# Designing an antibody Fv against a plant bHLH ACT-like domain

Our target is a plant bHLH transcription factor ACT-like domain-containing protein from Pentapetalae.

Target sequence: MASKLQKRMTLRRKLHVLKTLTNSKSEVKVEKVGEEFLVRVTCKKGQDVLVSILEAFEEMGLNVLQARVSCNYFLNIEAIVKAQDQGIDVREITQAVHKAIGKQDGEGTQIL

Starting Fv, with heavy (HC) and light (LC) chains each numbered sequentially: VH: QVQLVQSGAEVKKPGSSVKVSCKASGYTSTYLPIHWVRQAPGQGLEWMGWINIDKGLTQYNEKFKGRVTITADKSTSTAYMELSSLRSEDTAVYYCARFGNRESYWGQGTTVTVSS VL: DIQMTQSPSSLSASVGDRVTITCKASQNIYIYVAWYQQKPGKAPKSLISSASRLQSGVPSRFSGSGSGTDFTLTISSLQPEDFATYFCQQYFNSPTTFGQGTKVEIK

A model of the two together, with the target as the first chain:
């Protein structure tokens, strides 16, 4: 499933993502595929951004099945995750990932 | 720290109902549900169902469908499990729990005894 | 539902013995298994999550391993306080399911 979705990403999409990022914005795309979610993130590099995203997945009860991370001019994350229960949707994952990226702006303190 | 505190022990007659409470306090994720798991004397753990307190969404073990109702009070962060038409084989310790990738939390357990 | 088959159902061992308990899932659950210790009259206590992640405060003689369908809990040198029943749990799919338990008795 995941490899087929990766092959379907078009040049037009890649160009759109690049244009979005030159404007200092992040790109978060979440797609439900069967019982799984494909999470694609492209954003500016930052300390602990990846860690923050993975912590968000743990807090939501998302089991990571696969992940690909690359770090060139930007941080790129492509993950396949599966919810432990049926209560989580695309909107919630998208919001949580955006919040995790935004932690680099000094928002919120995690309680441990 | 997360704590799950359950209501006290109950002695019930066959055919009646029992309602057990589970109050969550401390750091709580709005995404992870509260599970109900029971354990008959000398037996293993049997999952009964879960509720997401914030969304009110539930899932039940089909074995108990029709006899178990799981509810929540979001304002008090409390989940409830009600089991109706009690039988002697429902005698068990009833636990609430929150399961997570990093750590799991269990309530102290509520003993329900069903006897005539 | 994913079935978790635990073996053995009981065992007797001496202090200092290496104890191995296994759990087999009816389908691939990747690493999403937890292990619990339960003493009589007490709620289960978390030992291991994600197949091998030792929980805070758990002695290092406890370890977990495995992926896919076959998982193992190991106690490298059994202590008197390790007398208990041990359960595995899969949390890959809802509903979560448990192994039937392994009772460890000290000789």
């Amino acid at each position: 499933m995941a490899s087929k979705l990766q092959k379907r990403m078009t040049l037009r999409r890649k160009l759109h993502v690049l244009k979005t990022l030159t404007n200092s914005k992040s790109e978060v795309k979440v797609e439900k595929v069967g019982e799984e979610f494909l999470v694609r993130v492209t954003c500016k590099k930052g300390q602990d951004v990846l860690v923050s995203i993975l912590e968000a997945f743990e807090e939501m009860g998302l089991n990571v099945l696969q992940a690909r991370v690359s770090c060139n001019y930007f941080l790129n994350i492509e993950a396949i995750v599966k919810a432990q229960d049926q209560g989580i949707d695309v909107r919630e994952i998208t919001q949580a990932v955006h919040k995790a990226i935004g932690k680099q702006d000094g928002e919120g303190t995690q309680i441990l | 720290q997360v704590q799950l505190v359950q209501s006290g022990a109950e002695v019930k007659k066959p055919g009646s109902s029992v309602k057990v409470s589970c109050k969550a306090s401390g750091y709580t994720s709005t995404y992870l549900p509260i599970h109900w798991v029971r354990q008959a004397p000398g037996q293993g753990l049997e999952w009964m169902g879960w509720i997401n307190i914030d969304k009110g969404l539930t899932q039940y073990n089909e074995k108990f469908k029709g006899r178990v109702t799981i509810t929540a009070d979001k304002s008090t962060s409390t989940a409830y499990m009600e089991l109706s038409s009690l039988r002697s084989e429902d005698t068990a310790v009833y636990y609430c729990a929150r399961f997570g990738n990093r750590e799991s939390y269990w309530g102290q357990g509520t003993t329900v005894t069903v006897s005539s | 539902d994913i079935q978790m088959t635990q073996s053995p159902s009981s065992l007797s061992a001496s202090v200092g013995d290496r104890v191995t308990i296994t759990c087999k899932a009816s389908q691939n659950i990747y690493i999403y298994v937890a292990w619990y210790q339960q003493k009589p009259g007490k709620a289960p206590k978390s030992l291991i999550s994600s197949a091998s992640r030792l929980q805070s405060g758990v002695p290092s003689r406890f370890s977990g391993s495995g992926s896919g369908t076959d998982f193992t809990l190991t106690i490298s040198s059994l202590q008197p306080e390790d007398f208990a029943t041990y359960f595995c749990q899969q949390y890959f799919n809802s509903p979560t399911t448990f192994g039937q338990g392994t009772k460890v008795e000290i000789k």

Every structure and outcome here is computed from a structural model: plausible, but unverified by measurement.

## The heavy-chain loops and their light-chain partners

We begin with HC Tyr31→Met/HC Asn101→Gln/LC Ser94→His. HC Tyr31 rests on target Met60 and Ile88, HC Asn101 meets target Glu58 and Asn63, and LC Ser94 holds target Gln84 and Asp85. In the model, this combination seems to hurt binding, so the starting design remains our best so far, the incumbent. Glutamine adds a hydrogen bond to the target's Leu62 backbone, but methionine loses Ile88 and histidine finds no lasting partner. Those losses probably outweigh the gain.

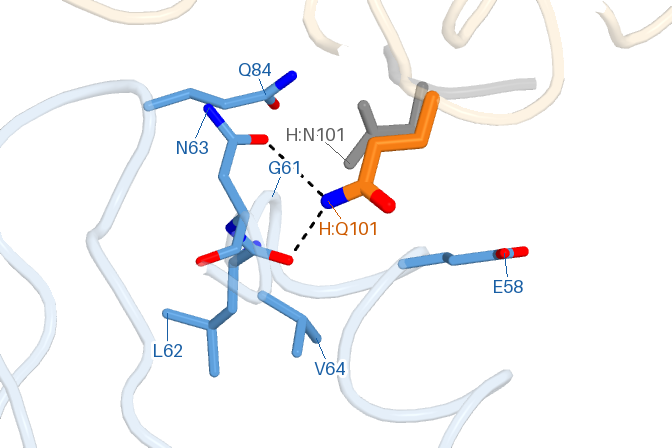
HC Asn101→Gln near target Glu58, Leu62 and Asn63, with the old side chain gray, the new one orange and target residues blue. Each close-up shows one of several predicted models, with close polar atoms joined by dashes; the text goes by what most predictions agree on, which may be fewer bonds.

Next comes HC Phe99→Leu, in CDR-H3, where the ring only grazes target Gln84. Basically, this substitution pushes predicted binding nowhere, and we keep the incumbent. Leucine is just as peripheral, suggesting that the ring contributes little.

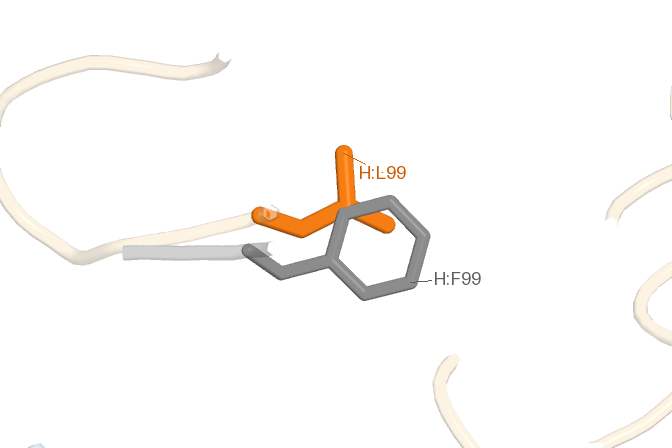
HC Phe99→Leu, with no target residue close enough to draw.

Now take HC Tyr31→Trp/LC Tyr30→Gly. The first tyrosine covers target Met60 and Ile88, the second target Leu65. Following these substitutions, the target is predicted to be bound far worse than by the incumbent. Tryptophan keeps the old partners and adds target Glu92, but glycine leaves Leu65, and LC Phe92 stops leaning on target Lys82. Lost light-chain packing is a plausible cause.

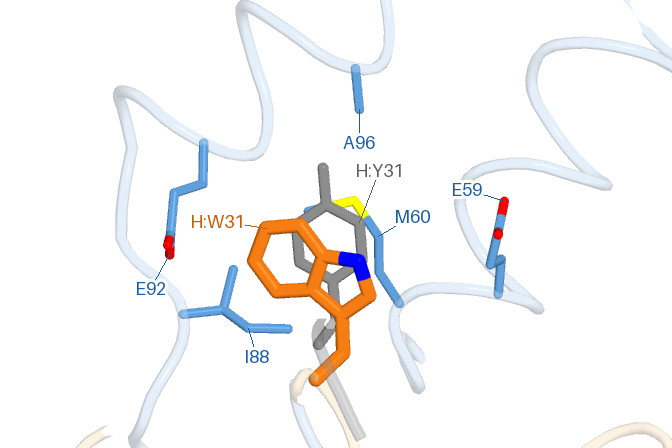
HC Tyr31→Trp beside target Met60, Ile88 and Glu92.

Consider HC Pro33→Val/LC Tyr32→Asp. The proline touches target Asp85, while the tyrosine lies against target Asn63 and hydrogen-bonds to the Val64 backbone. Predicted affinity stands far below the incumbent's. The model cannot place this variant reliably, so we have no new contacts to read. Trading a ring for a short carboxylate may remove an anchor.

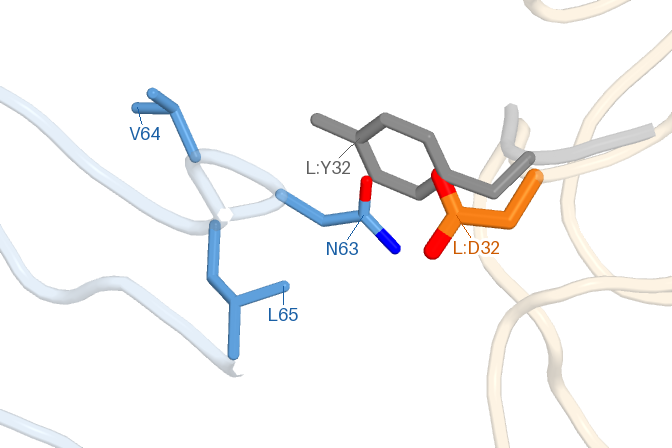
LC Tyr32→Asp overlaid on the incumbent's pose, near target Asn63, Val64 and Leu65.

What about HC Tyr31→Asp/LC Asn93→Asp? These replace the ring over target Met60 and Ile88 and an amide hydrogen-bonded to target Lys82. If both are made, binding is expected to be far poorer. Again, no trustworthy pose emerges. A charge against nonpolar side chains is probably costly, though this variant cannot separate the substitutions.

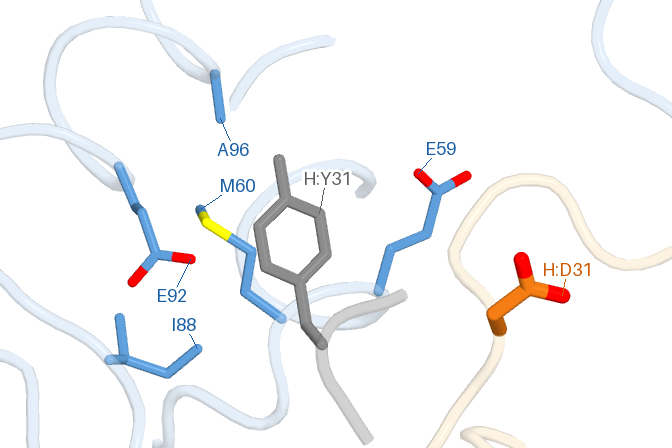
HC Tyr31→Asp overlaid on the incumbent's pose, near target Met60, Ile88 and Glu92.

We turn to HC Tyr31→Trp/HC Pro33→Tyr/LC Phe92→Gly. On the target, the tyrosine covers Met60 and Ile88, the proline Asp85, and the phenylalanine Leu65 and Lys82. The computed verdict is reduced binding. Both new rings find packing partners, but glycine only brushes the target, and HC Ser29 loses its hydrogen bond to the target's Glu59 backbone. Extra bulk in CDR-H1 apparently fails to compensate.

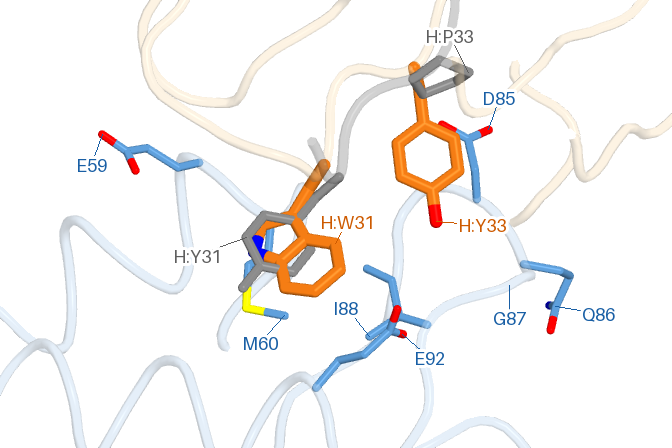
HC Tyr31→Trp/HC Pro33→Tyr among target Glu59, Met60, Asp85, Ile88 and Glu92.

## Around target Asn63 and Glu58

Here is LC Tyr91→His, in CDR-L3. The tyrosine sits against target Gln84, and its backbone hydrogen-bonds to target Asn63. The substitution seems to help predicted binding, and this variant becomes the incumbent. Histidine makes the same contacts, so they do not explain the gain. Perhaps a smaller ring fits more comfortably.

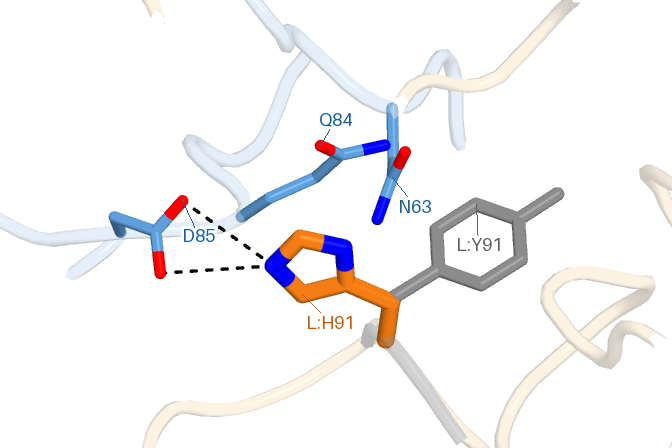
LC Tyr91→His beside target Asn63, Gln84 and Asp85.

On that background comes HC Tyr31→Lys/HC Trp50→Thr/HC Asn101→Leu. The tyrosine now touches target Met60, Ile88 and Glu92, the tryptophan covers Asp85 and Gln86, and the asparagine hydrogen-bonds to Leu62, Asn63 and Gln84. Basically, this set pushes modelled binding sharply downward. The binder shifts, with lysine against target Glu59, leucine against Glu58 and threonine disengaged. LC Arg53 also loses its salt bridge to target Glu58. Removing both aromatic supports probably unseats the binder.

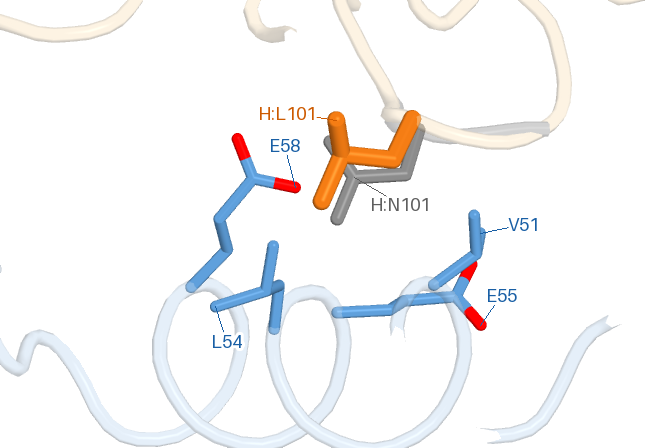
HC Asn101→Leu near target Leu54, Glu55 and Glu58, with the incumbent overlaid on the variant's pose.

Then we have HC Tyr31→Met/LC Arg53→His, replacing that same tyrosine and the CDR-L2 arginine paired with target Glu58. Following these substitutions, the target is expected to be bound worse than by the incumbent. Methionine retains only target Met60, and histidine makes no stable contact. Shorter and mostly neutral, histidine seems a poor partner for the glutamate, but either loss could matter.

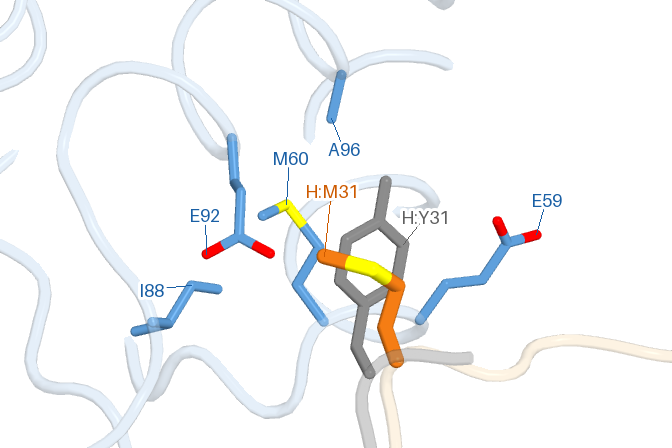
HC Tyr31→Met near target Met60, Ile88 and Glu92.

Look now at HC Asn101→Ile/LC Phe92→Gln. The asparagine hydrogen-bonds to target Leu62, Asn63 and Gln84, and the phenylalanine lies across target Leu65 and Lys82. Computed affinity stands above the incumbent's, so both substitutions carry forward. Isoleucine nestles against target Glu58, Gly61 and Leu62, while glutamine hydrogen-bonds to Asn63 and preserves the backbone bond to Lys82. The pair may be complementary, one supplying packing as the other takes over the polar role.

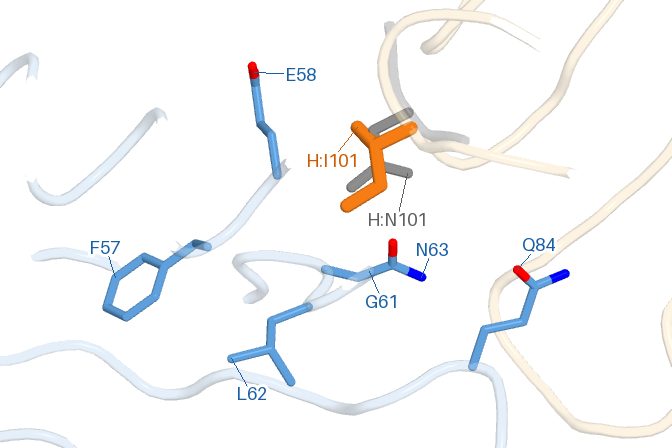
HC Asn101→Ile among target Glu58, Gly61, Leu62 and Asn63.

## The target's Glu59 helix and Lys82–Asp85 stretch

Our next variant is HC Thr30→Lys/HC Leu32→Gln/LC Asn93→Asp. The threonine has no regular partner, the leucine skims target Glu59 through Gly61, and the asparagine hydrogen-bonds to target Lys82. If these are made, predicted binding is comparable, and the incumbent stays. The new lysine remains free, glutamine bonds to the target's Glu59 backbone, and aspartate forms a salt bridge with Lys82. LC Gln92, however, loses its backbone bond to Lys82, possibly cancelling the gains.

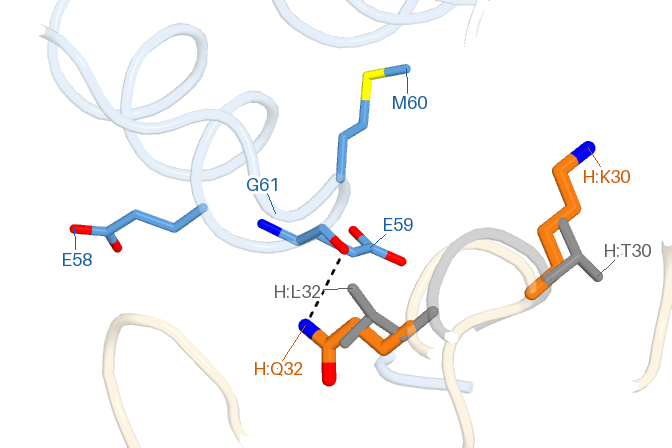
HC Thr30→Lys/HC Leu32→Gln near target Glu58, Glu59, Met60 and Gly61.

Take HC Tyr31→Val/HC Leu32→Thr/HC Phe99→Asn. The tyrosine covers target Met60 and Ile88, whereas the leucine and phenylalanine make only glancing contact. The model's verdict is greatly reduced binding. Valine and asparagine hold nothing, and threonine just grazes target Glu59. The binder shifts, moving HC Ile101 off its patch and onto Glu59. Valine may be too short to do the tyrosine's job, although its effect is not isolated.

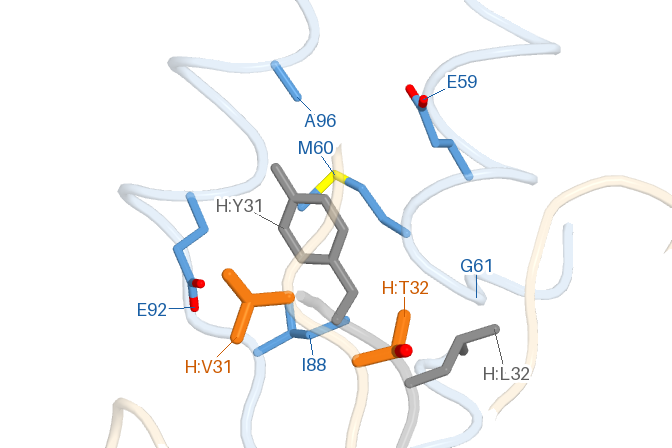
HC Tyr31→Val/HC Leu32→Thr near target Glu59, Met60 and Ile88.

Now for HC Trp50→Asn/LC His91→Leu/LC Asn93→Asp. The CDR-H2 tryptophan presses against and hydrogen-bonds to target Asp85, the histidine meets target Asn63 and Gln84, and the asparagine bonds to target Lys82. Together they seem to help modelled binding, and all three enter the incumbent. HC Asn50 keeps a hydrogen bond to Asp85, LC Leu91 keeps the backbone bond to Asn63 but leaves Gln84, and LC Asp93 forms a salt bridge with Lys82. Charge pairing may contribute, but this aspartate also appears in variants that do not improve, so we cannot credit it alone.

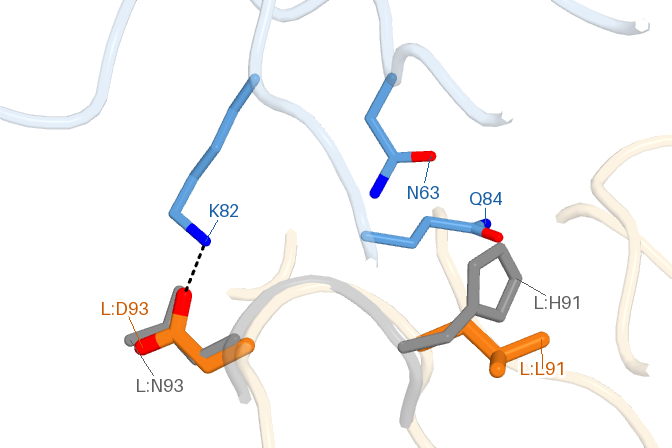
LC His91→Leu/LC Asn93→Asp beside target Asn63, Lys82 and Gln84.

## The target's Leu62–Leu65 strand and its surroundings

Consider LC Tyr32→Phe. This CDR-L1 tyrosine lies against target Asn63 and Val64 and hydrogen-bonds to the Val64 backbone. Basically, the substitution pushes predicted binding steeply downward. The binder adopts a different pose, with phenylalanine against target Leu54 and Val64 and the hydrogen bond gone. Since only a hydroxyl is removed, we can infer that its bond helps set the binder's orientation.

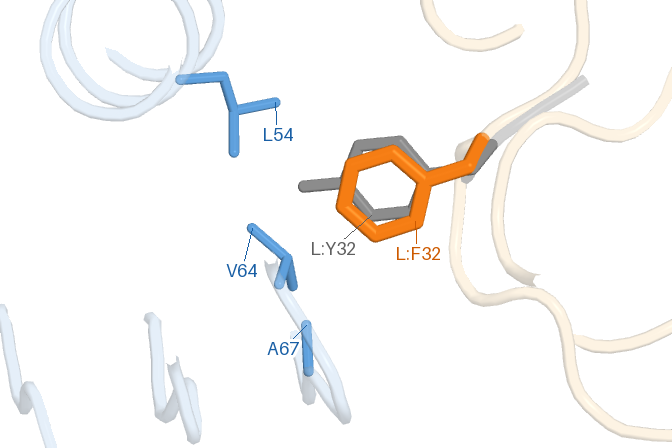
LC Tyr32→Phe near target Leu54, Val64 and Ala67, with the incumbent overlaid on the variant's pose.

Next is HC Ile101→Trp/LC Tyr30→Phe. The isoleucine fits against target Glu58, Gly61 and Leu62, and the tyrosine against target Leu65. Following this pair, the target is predicted to be bound worse than by the incumbent. Phenylalanine retains Leu65, while tryptophan touches Glu58 and Asn63 and bonds to the Leu62 backbone. But LC Arg53 loses its salt bridge, perhaps because the bulky indole crowds target Glu58.

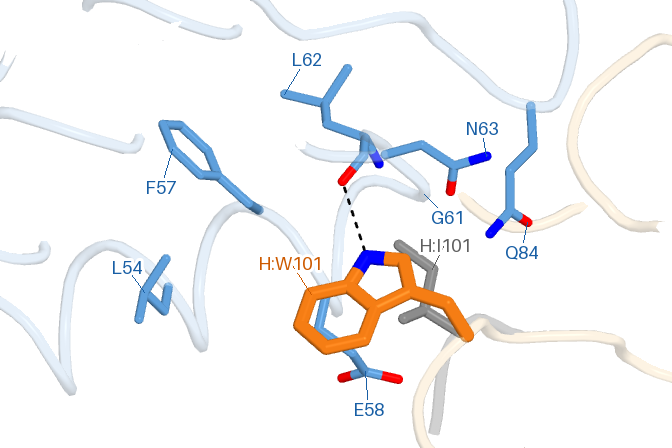
HC Ile101→Trp among target Glu58, Gly61, Leu62 and Asn63.

We move to HC Pro33→Lys/LC Arg53→Lys. The proline rests on target Asp85, and the arginine pairs with target Glu58. Modelled affinity stands far below the incumbent's. HC Lys33 still touches Asp85 and bonds to the target's Gln86 backbone, but LC Lys53 has no steady partner, and HC Ile101 slips off target Leu62. Arginine's reach, proline's rigidity or both may be what is missing.

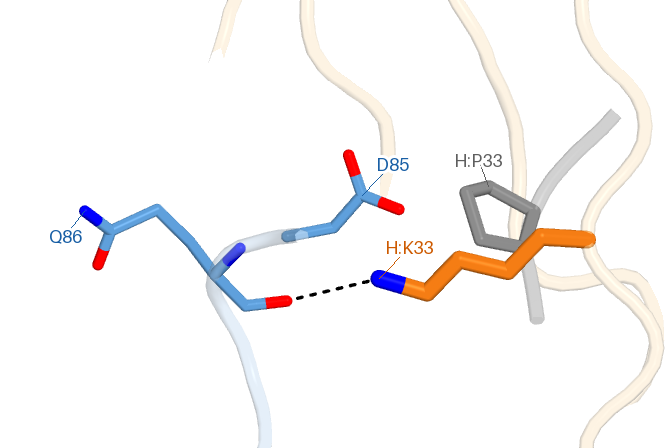
HC Pro33→Lys beside target Asp85 and Gln86.

## The whole interface

The best design carries HC Trp50→Asn/HC Asn101→Ile/LC Tyr91→Leu/LC Phe92→Gln/LC Asn93→Asp. It is predicted to bind far better than the starting Fv, through a confidently modelled interface.

Its sequence: VH: QVQLVQSGAEVKKPGSSVKVSCKASGYTSTYLPIHWVRQAPGQGLEWMGNINIDKGLTQYNEKFKGRVTITADKSTSTAYMELSSLRSEDTAVYYCARFGIRESYWGQGTTVTVSS VL: DIQMTQSPSSLSASVGDRVTITCKASQNIYIYVAWYQQKPGKAPKSLISSASRLQSGVPSRFSGSGSGTDFTLTISSLQPEDFATYFCQQLQDSPTTFGQGTKVEIK

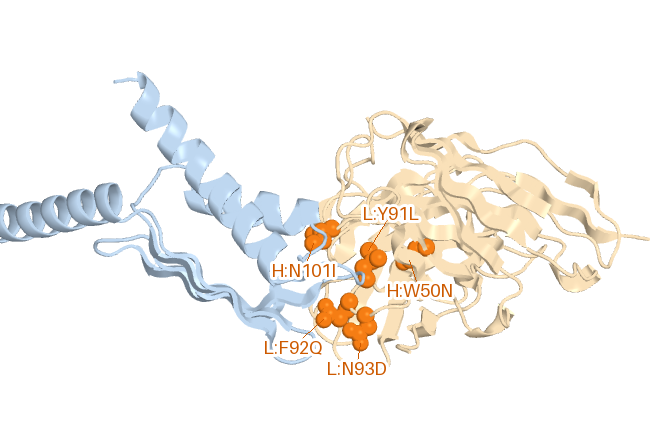
The final complex, with the target pale blue, the binder pale orange and side chains that differ from the start as orange spheres.

So what does this target want? Along its strand, the predictions favor tyrosine at LC 32, with the hydroxyl available to the target's Val64 backbone, and a ring at LC 30 over target Leu65. They also favor HC Tyr31 over target Met60 and Ile88. Every variant replacing it fares worse, though always alongside other substitutions.

Around the target's acidic helices, the favored design pairs LC Arg53 and HC Arg102 with Glu58 and HC Lys55 with Glu92, while HC Ser29 bonds to the Glu59 backbone. Isoleucine packing at HC 101 works in company with an amide at LC 92 facing target Asn63. Near the target's Lys82–Asp85 stretch, the predictions favor something smaller than tyrosine at LC 91 and, in combination, a carboxylate at LC 93, a hydrogen-bond donor at HC 50 and the original HC Pro33.

They argue against cutting contact rings down to glycine, putting a charge at HC 31, shortening LC Arg53 or adding a bulky ring at HC 101. In these models, a new contact seldom makes up for a lost anchor.